Biochemist: The target is 5-hydroxyisourate hydrolase: MSSLSSHILDTSNGMPASSIEIELMSFDSKQTLAVATSDDDGRASFDTTDLCNGDYTLRFYIKPYCIKNFGSSFFPLIEIHFCVDQKRHYHVPLLLSPFSFSSYRGS

The starting antibody Fv, numbered sequentially along each chain, is: VH: QITLKESGPTLVKPTQTLTLTCSFSGFSISDVFIRVGWIRQPPGKALEWLALIYPGGGASHTTSLKTRLTISKDTSKNQVVLTMTNMDPVDTATYYCARMDIEDDSGGKAMDIWGQGTTVTVSS VL: ELVLTQPPSVSAAPGQKVTISCSGSSSSFGSLSVSWYQQLPGTAPKLLIYDNNKRPSGIPDRFSGSKSGTSATLGITGLQTGDEADYYCGTWDIKKQIQVFGGGTELTVL

Here is the predicted structure of the unmutated complex.
């Protein structure tokens, strides 16, 4: 079974973004599999969730953070879809700024 | 106008299963920002949170009642259902459903709109 | 589990100010947001304050909230007889994904 973590960085100030709720869902049905929240270091783990091979969605509920820290939120929410096709740890971070974001497969 | 309305039996016998329905008007429970919770209040007692359902159907339950509670939703009817097994007289309470909207400045995860409540008596 | 403690009752005269405290049993409460609910006799709770100090539309500014460390406070100024109610603090424990309520405070306006 594969494992999953995420990390949220606020690239507008170079700091971790804490207290952001993250929902892990199946890609096809949008069935909620787990919910986690970024800690003071911007990190979230789904280590209590066993991931079979398949397609998944991470949904980042960033709007409250963006309103509080940027004064508004261009993105109402952010979703990252990804594939699990090998038995390994997956790290799917979010780099967040007021008008852009990026992600990559980390380790 | 946004409204929530609880429905179900007002009297159940000990050991029976309680099924309560919350019906919603003025918004969709499919909205990704909307969660729905159930709270009860025994006569003259404090509020006790029971469960919350996420838009995708996942749920969280109060630890002490987790094995007795099931919360589900029917998006086609815009309804949420709470089931509580093995009812006991101590479960006599008013049961409320409530909305948690996390989209705009409700990021404190507050229950912003409540139903009127339904009183359930558990008695033989 | 996190427990929120409120005084069981408070009272004050019309026109006066009152505060209602809400203390968390765990340091984890320090990073959580507090909400406050008013429950008039025979009615459902109503949201008064969210995110520590914000008022929903329609709540007059004589209701205020604050939070410092593991303690939160609801303030009510210009007390009216219609403010007689039970008041609950609440927080969502985002790590455990559970709602916690305080035991409630009965406000009497003398």
């Amino acid at each position: 079974m594969s494992s999953l973590s995420s990390h949220i960085l606020d690239t507008s100030n170079g700091m971790p973004a804490s207290s952001i709720e993250i929902e892990l869902m199946s890609f096809d049905s949008k069935q909620t599999l787990a919910v986690a929240t970024s800690d003071d270091d911007g990190r979230a783990s789904f280590d209590t969730t066993d991931l079979c091979n398949g397609d998944y969605t991470l949904r980042f509920y960033i709007k409250p953070y963006c309103i509080k820290n940027f004064g508004s939120s261009f993105f109402p929410l952010i979703e990252i879809h990804f594939c699990v096709d090998q038995k390994r740890h997956y790290h799917v971070p979010l780099l967040l700024s007021p008008f852009s974001f990026s992600s990559y497969r980390g380790s | 106008q946004i409204t929530l309305k609880e429905s179900g039996p007002t009297l159940v016998k000990p050991t029976q299963t309680l099924t309560l329905t919350c019906s919603f008007s003025g918004f969709s429970i499919s909205d990704v920002f909307i969660r729905v919770g159930w709270i009860r209040q025994p006569p003259g007692k404090a509020l006790e949170w029971l469960a919350l359902i996420y838009p995708g159907g996942g749920a969280s339950h109060t630890t002490s009642l987790k094995t007795r509670l099931t919360i589900s939703k029917d998006t086609s009817k815009n309804q949420v259902v709470l089931t509580m097994t093995n009812m006991d007289p101590v479960d006599t309470a008013t049961y409320y459903c409530a909305r948690m909207d996390i989209e705009d400045d409700s990021g404190g995860k507050a229950m912003d709109i409540w139903g009127q409540g339904t009183t359930v008596t558990v008695s033989s | 589990e996190l427990v929120l403690t409120q005084p069981p009752s408070v009272s004050a005269a019309p026109g006066q100010k009152v505060t209602i405290s809400c203390s968390g049993s765990s340091s984890s409460f320090g990073s959580l947001s507090v909400s406050w609910y008013q429950q008039l006799p025979g009615t459902a709770p109503k949201l008064l304050i969210y995110d520590n100090n914000k008022r929903p539309s329609g709540i007059p500014d004589r209701f205020s909230g604050s939070k410092s460390g593991t303690s939160a406070t609801l303030g009510i100024t210009g007390l009216q007889t219609g403010d007689e109610a039970d008041y609950y603090c609440g927080t969502w424990d985002i790590k455990k994904q559970i709602q916690v309520f305080g035991g409630g405070t009965e406000l009497t306006v003398l």

Structural biologist: Every structure and binding outcome here comes from computation, not measurement.

Biochemist: What happens with F to M at heavy position 33 and Q to V at light position 97?

Structural biologist: That mutant is a poorer predicted binder, so the start remains the running best. Heavy F33 rests against target Y61, P76 and L77, while light Q97 only grazes the target. A flexible methionine may fill that hydrophobic patch less well than a ring, but the mutant has no reliable pose to show it.

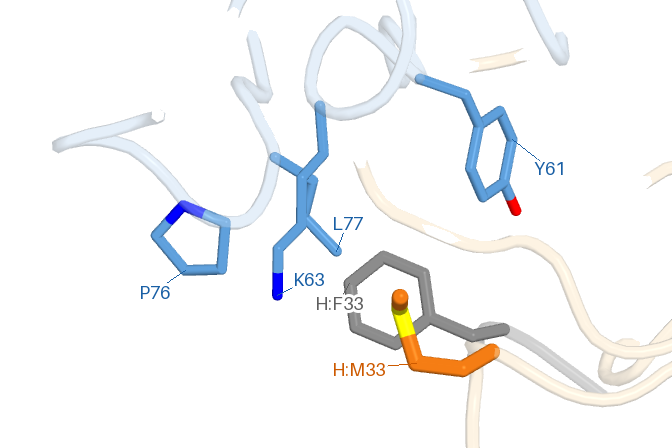
F to M at heavy position 33 is overlaid on the earlier pose, with the old side chain gray, the new one orange and target Y61, K63, P76 and L77 blue. Here and below, any dashes link polar atoms that lie close in one sampled model; the text goes by what most predictions agree on, which may be fewer bonds.

Biochemist: And R to N at heavy position 35 with I to L at light position 94?

Structural biologist: The pair is computed to be strongly unfavorable. Heavy R35 forms a salt bridge with target E21 and leans on target Y61; light I94 meets target T37. The new contacts are uncertain, but short, neutral asparagine cannot preserve a salt bridge.

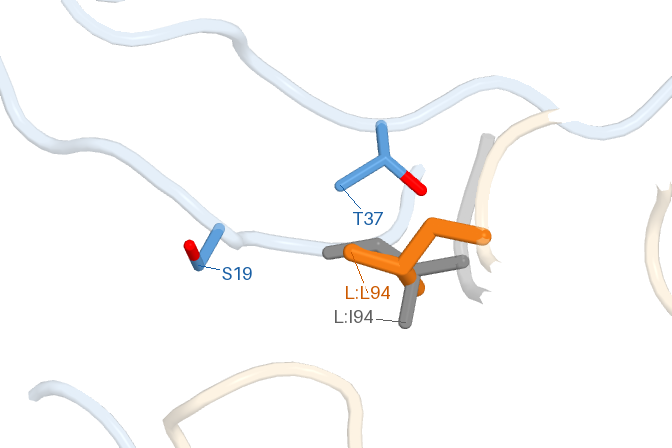
I to L at light position 94 is overlaid on the earlier pose near target S19 and T37.

Biochemist: What about E to K at heavy position 103 and Q to L at light position 97?

Structural biologist: This is a better predicted binder and becomes the running best. Light L97 packs against target E21 and V35, which glutamine only brushed. Heavy 103 exchanges its salt bridge with target K63 for a backbone hydrogen bond. The added nonpolar packing may outweigh the lost charge pair, though neither swap is tested alone.

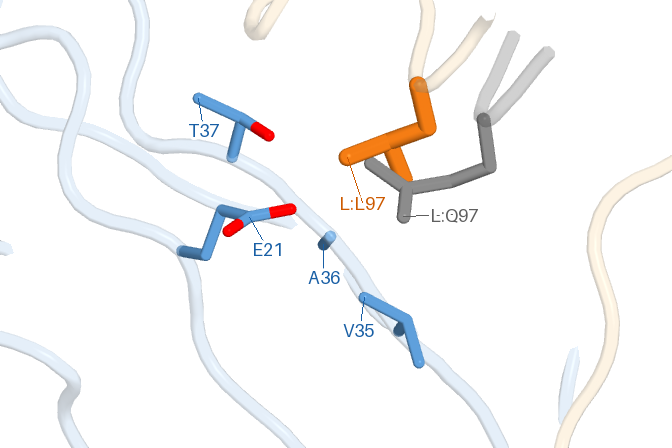
Q to L at light position 97 appears beside target E21, V35 and T37.

Biochemist: How about G to A at heavy position 56 and D to R at heavy position 104?

Structural biologist: Together they are expected to hurt badly. Heavy G56, in CDR-H2, hydrogen-bonds backbone to backbone with target T32, and heavy D104 pairs with target K63. With no dependable new pose, I can only infer that a methyl crowds the close approach, or that arginine repels the lysine.

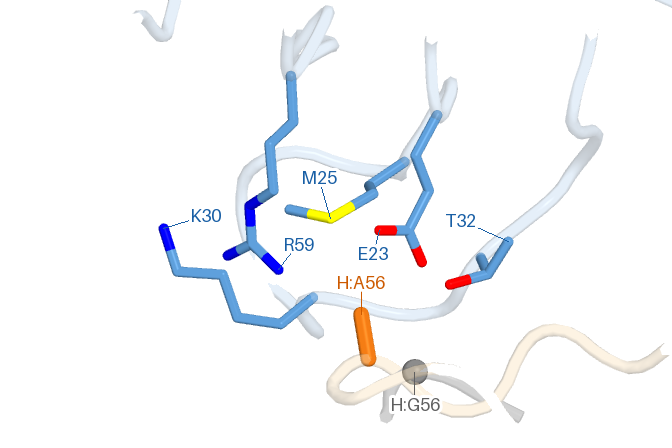
G to A at heavy position 56 is shown with target E23, M25 and T32.

Biochemist: And I to M at heavy position 102 with L to I at light position 97?

Structural biologist: That mutant is inferior by the score. Methionine keeps heavy I102's contact with target Y61. Light I97 still touches target V35 but loses target E21, perhaps because branching nearer the backbone changes its reach.

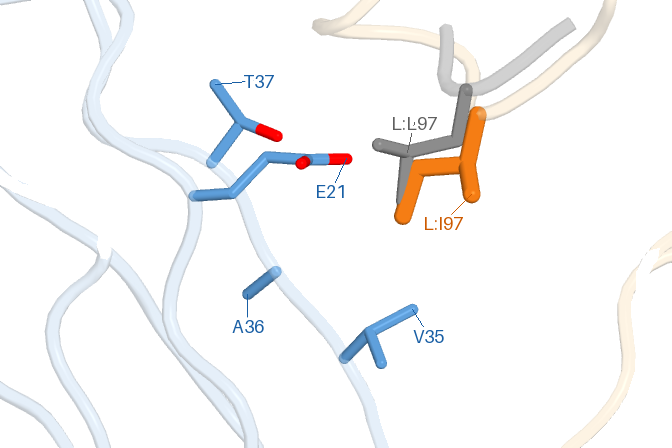
L to I at light position 97 is drawn near target E21, V35 and T37.

Biochemist: What if F to M at heavy position 33 comes with S to N at heavy position 106?

Structural biologist: The combination is predicted to be harmful. Heavy 33 shifts from target L77 to K63, heavy 106 loses target I67, and heavy V32 loses target R59. Heavy P55 and G56 gain contacts, apparently without compensating. Both methionine mutants suggest a preference for the ring, though each carries another swap.

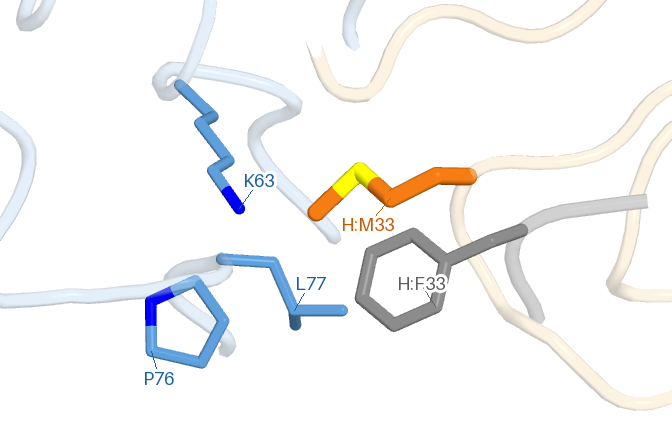
F to M at heavy position 33 appears with target K63, P76 and L77.

Biochemist: What about R to Y at heavy position 35 and G to R at heavy position 57?

Structural biologist: It is a much poorer predicted binder, and cannot be placed reliably. Tyrosine lacks the charge that pairs heavy R35 with target E21. Heavy G57 skims target T32, where arginine might be too bulky.

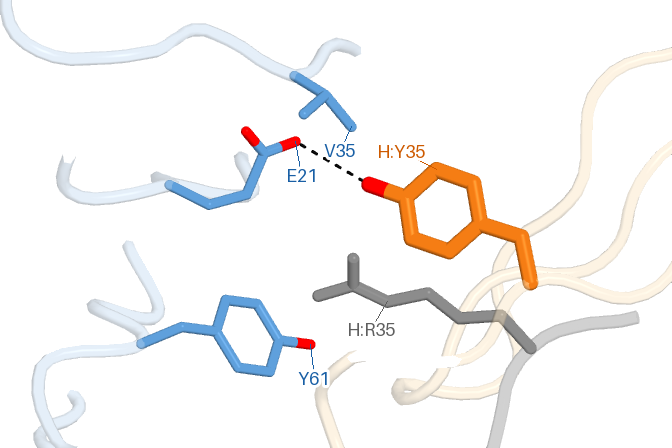
R to Y at heavy position 35 is shown beside target E21, V35 and Y61.

Biochemist: And G to N at heavy position 56 with K to Y at light position 95?

Structural biologist: By the score, that is far inferior. Light K95 lies against target S19 and makes a salt bridge with target D40, which tyrosine cannot do. Asparagine may also disturb heavy 56's backbone bond to target T32, but the mutant's geometry is unresolved.

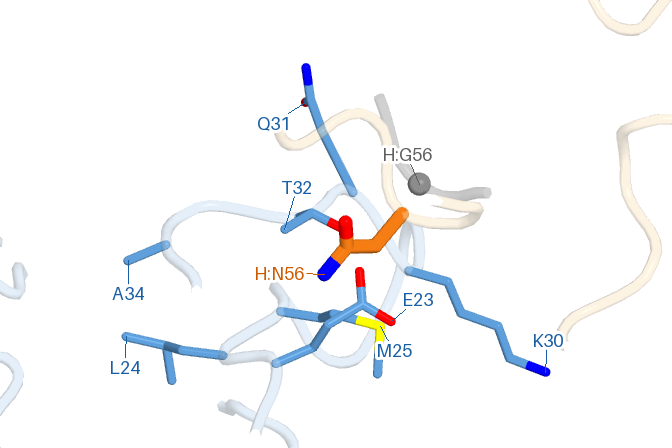
G to N at heavy position 56 is overlaid on the earlier pose near target E23, M25 and T32.

Biochemist: How about R to E at heavy position 35, G to K at heavy position 56 and W to V at light position 92?

Structural biologist: These are computed to be very unfavorable, with no trustworthy pose. Target E21 stands to lose both its salt bridge to heavy R35 and its hydrogen bond from light W92, and could face a negative charge instead. Lysine also adds bulk beside target T32.

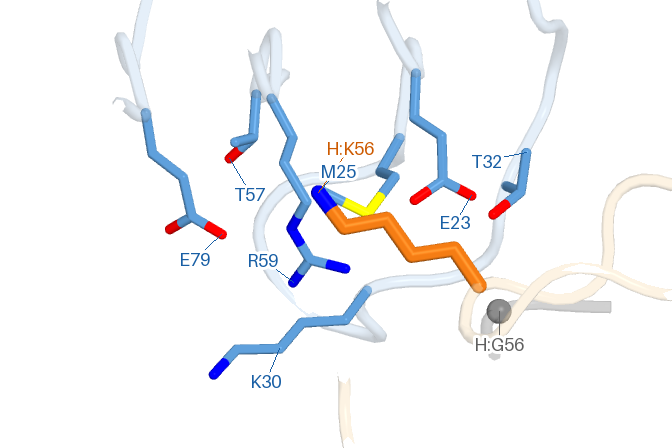
G to K at heavy position 56 is overlaid on the earlier pose among target E23, T32 and R59.

Biochemist: What of Y to V at heavy position 54 with G to N at heavy position 56?

Structural biologist: The pair is expected to hurt a great deal. Heavy Y54 hydrogen-bonds to target E21 and rests on target E23 and V35. Valine has neither its hydroxyl nor its reach. No clear pose emerges, and losing the glycine beside target T32 could matter as much.

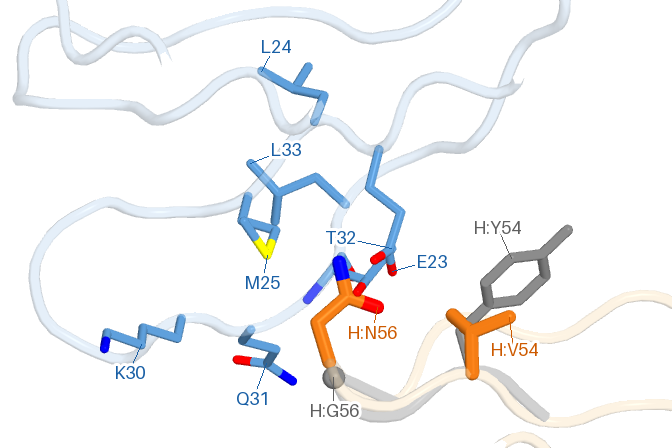
G to N at heavy position 56 and Y to V at heavy position 54 are overlaid on the earlier pose near target E23 and T32.

Biochemist: And Y to L at heavy position 54 with D to G at heavy position 104?

Structural biologist: This mutant is a far poorer predicted binder, with uncertain placement. Leucine cannot supply tyrosine's hydrogen bond to target E21. Glycine removes the charge facing target K63 and may loosen CDR-H3.

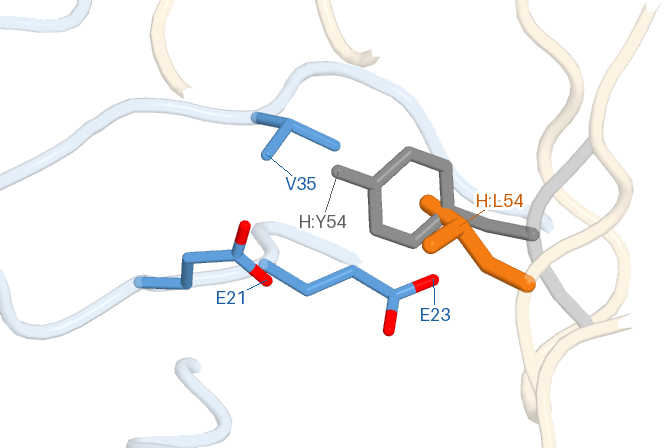
Y to L at heavy position 54 is drawn with target E21, E23 and V35.

Biochemist: What about G to L at position 56, D to T at position 105 and G to A at position 107, all heavy?

Structural biologist: They are predicted to be very harmful. Heavy D105 and G107 hardly reach target P64, so I suspect leucine obstructs the backbone bond to target T32. There is no dependable model of the new contacts to check that against.

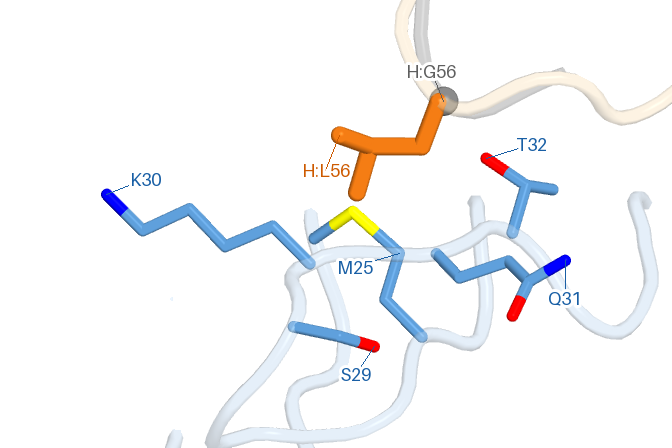
G to L at heavy position 56 is overlaid on the earlier pose near target M25, K30 and T32.

Biochemist: And G to E at heavy position 107 with G to A at light position 30?

Structural biologist: The pair is computed to be favorable, and both swaps join the running best. Where glycine only brushed target P64, heavy E107 reaches target K68, packing against it and forming a salt bridge. Light 30 has no lasting contact before or after, so the charge pair is a plausible cause, though not isolated.

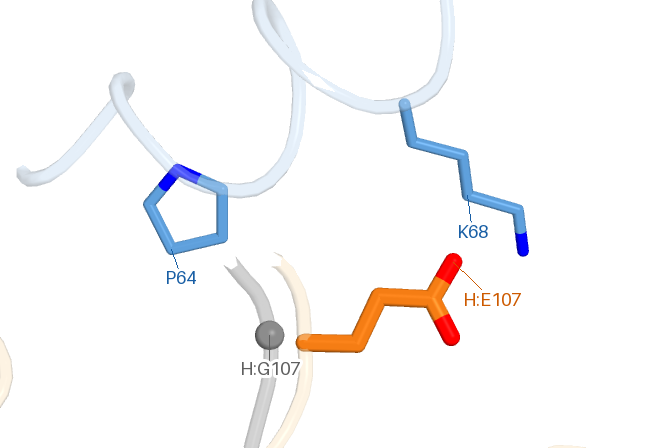
G to E at heavy position 107 appears with target P64 and K68.

Biochemist: What about M to R at position 100, A to S at position 110 and M to F at position 111, all heavy?

Structural biologist: This mutant is superior by the score and becomes the running best. None of these CDR-H3 positions steadily touches the target, before or after. Elsewhere, target Y61 gains a backbone hydrogen bond from heavy V32 and packing from heavy F33 and R35. Heavy V32, F33 and Y54 lose packing on target L77, P76 and E23, respectively. The swaps may act indirectly by reseating the loops.

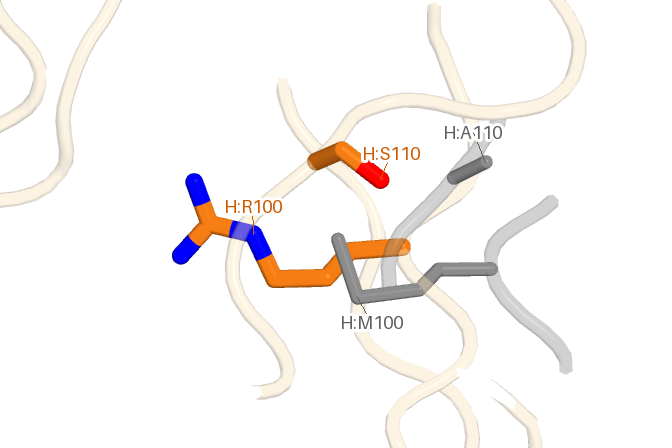
M to R at heavy position 100 and A to S at heavy position 110 are shown with no target residue close enough to draw.

Biochemist: How about V to A at heavy position 36 and K to T at heavy position 109?

Structural biologist: They are expected to hurt. Neither position holds the target in the running best or the mutant, although heavy K109 paired with target E21 at the start. Heavy V32 loses target R59 and Y61, while heavy F33 gains target K63 and heavy E107 gains target S19. Smaller side chains may support the loops less well.

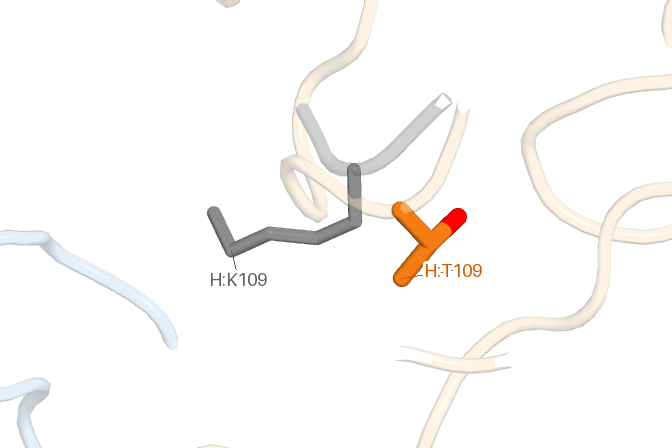
K to T at heavy position 109 is shown with no target residue in drawing range.

Biochemist: And I to W at heavy position 102, E to Q at heavy position 107 and L to W at light position 97?

Structural biologist: That mutant is far inferior by the score and has no settled pose. Heavy I102 sits against target Y61 and light L97 against target V35, and tryptophan may overfill either site. Heavy E107 no longer has a steady contact in the running best, so a broken salt bridge is an unlikely explanation.

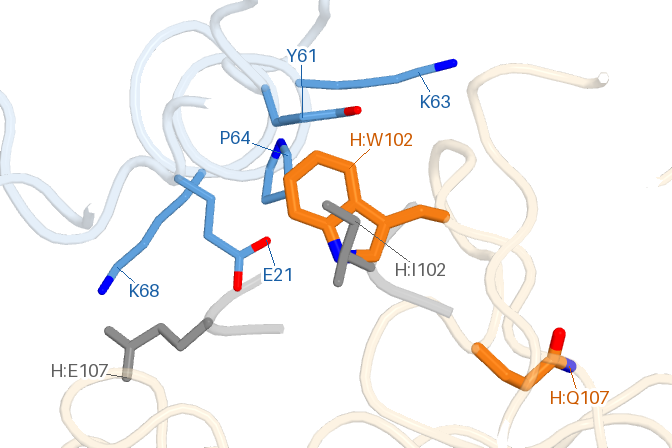
I to W at heavy position 102 and E to Q at heavy position 107 appear with target Y61, K63, P64 and K68.

Biochemist: What about G to L at heavy position 108 and Q to G at light position 99?

Structural biologist: The result is a poorer predicted binder. Neither position engages the target steadily in either form, and heavy S106 even gains packing on target P64. The contacts don't explain this outcome.

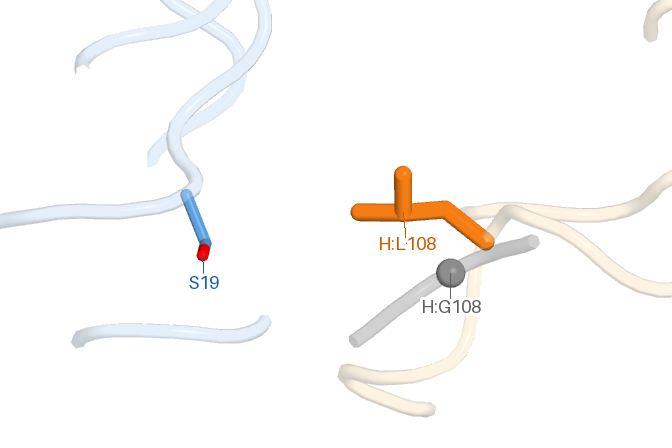
G to L at heavy position 108 is drawn near target S19.

Biochemist: Which design is best overall?

Structural biologist: The one carrying heavy R100, K103, E107, S110 and F111 with light A30 and L97. It is a far better predicted binder than the start, with moderate confidence in its modelled interface. Its sequence is: VH: QITLKESGPTLVKPTQTLTLTCSFSGFSISDVFIRVGWIRQPPGKALEWLALIYPGGGASHTTSLKTRLTISKDTSKNQVVLTMTNMDPVDTATYYCARRDIKDDSEGKSFDIWGQGTTVTVSS VL: ELVLTQPPSVSAAPGQKVTISCSGSSSSFASLSVSWYQQLPGTAPKLLIYDNNKRPSGIPDRFSGSKSGTSATLGITGLQTGDEADYYCGTWDIKKLIQVFGGGTELTVL

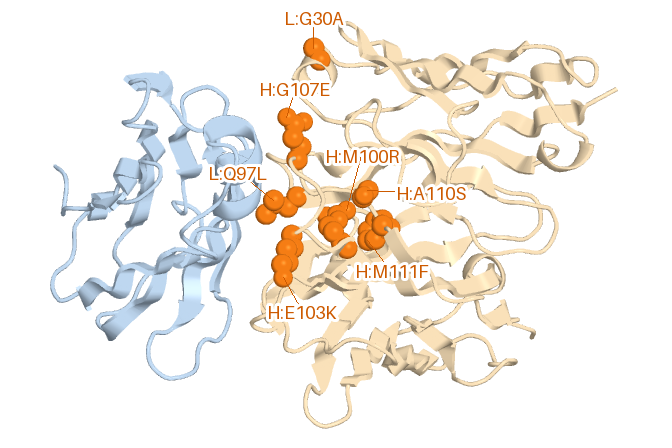
The whole final complex has the target pale blue, the binder pale orange and the side chains that differ from the start as orange spheres.

Biochemist: So what does this target want from a binder?

Structural biologist: The predictions favor hydrophobic packing around target Y61, from an aromatic ring at heavy 33, which also reaches target L77, and isoleucine at heavy 102. Heavy V32 adds a backbone hydrogen bond there and rests on target R59. They favor positively charged arginine at heavy 35 opposite target E21, and glycine at heavy 56, where the backbone approaches target E23 and T32. Target V35 suits tyrosine at heavy 54 and leucine at light 97, with light I94 covering target T37.

Swaps in CDR-H3 away from the target can also be predicted to help or hurt. Heavy K103 is a doubtful feature to copy, since it ends up near the like charge of target K63.

Every mutant combines swaps, so these preferences are inferences. Still, the predictions argue against adding a side chain at heavy 56, removing or reversing the charge at heavy 35 or 104, replacing the rings at heavy 33 and 54 with aliphatic chains, and putting tryptophans at heavy 102 and light 97 together.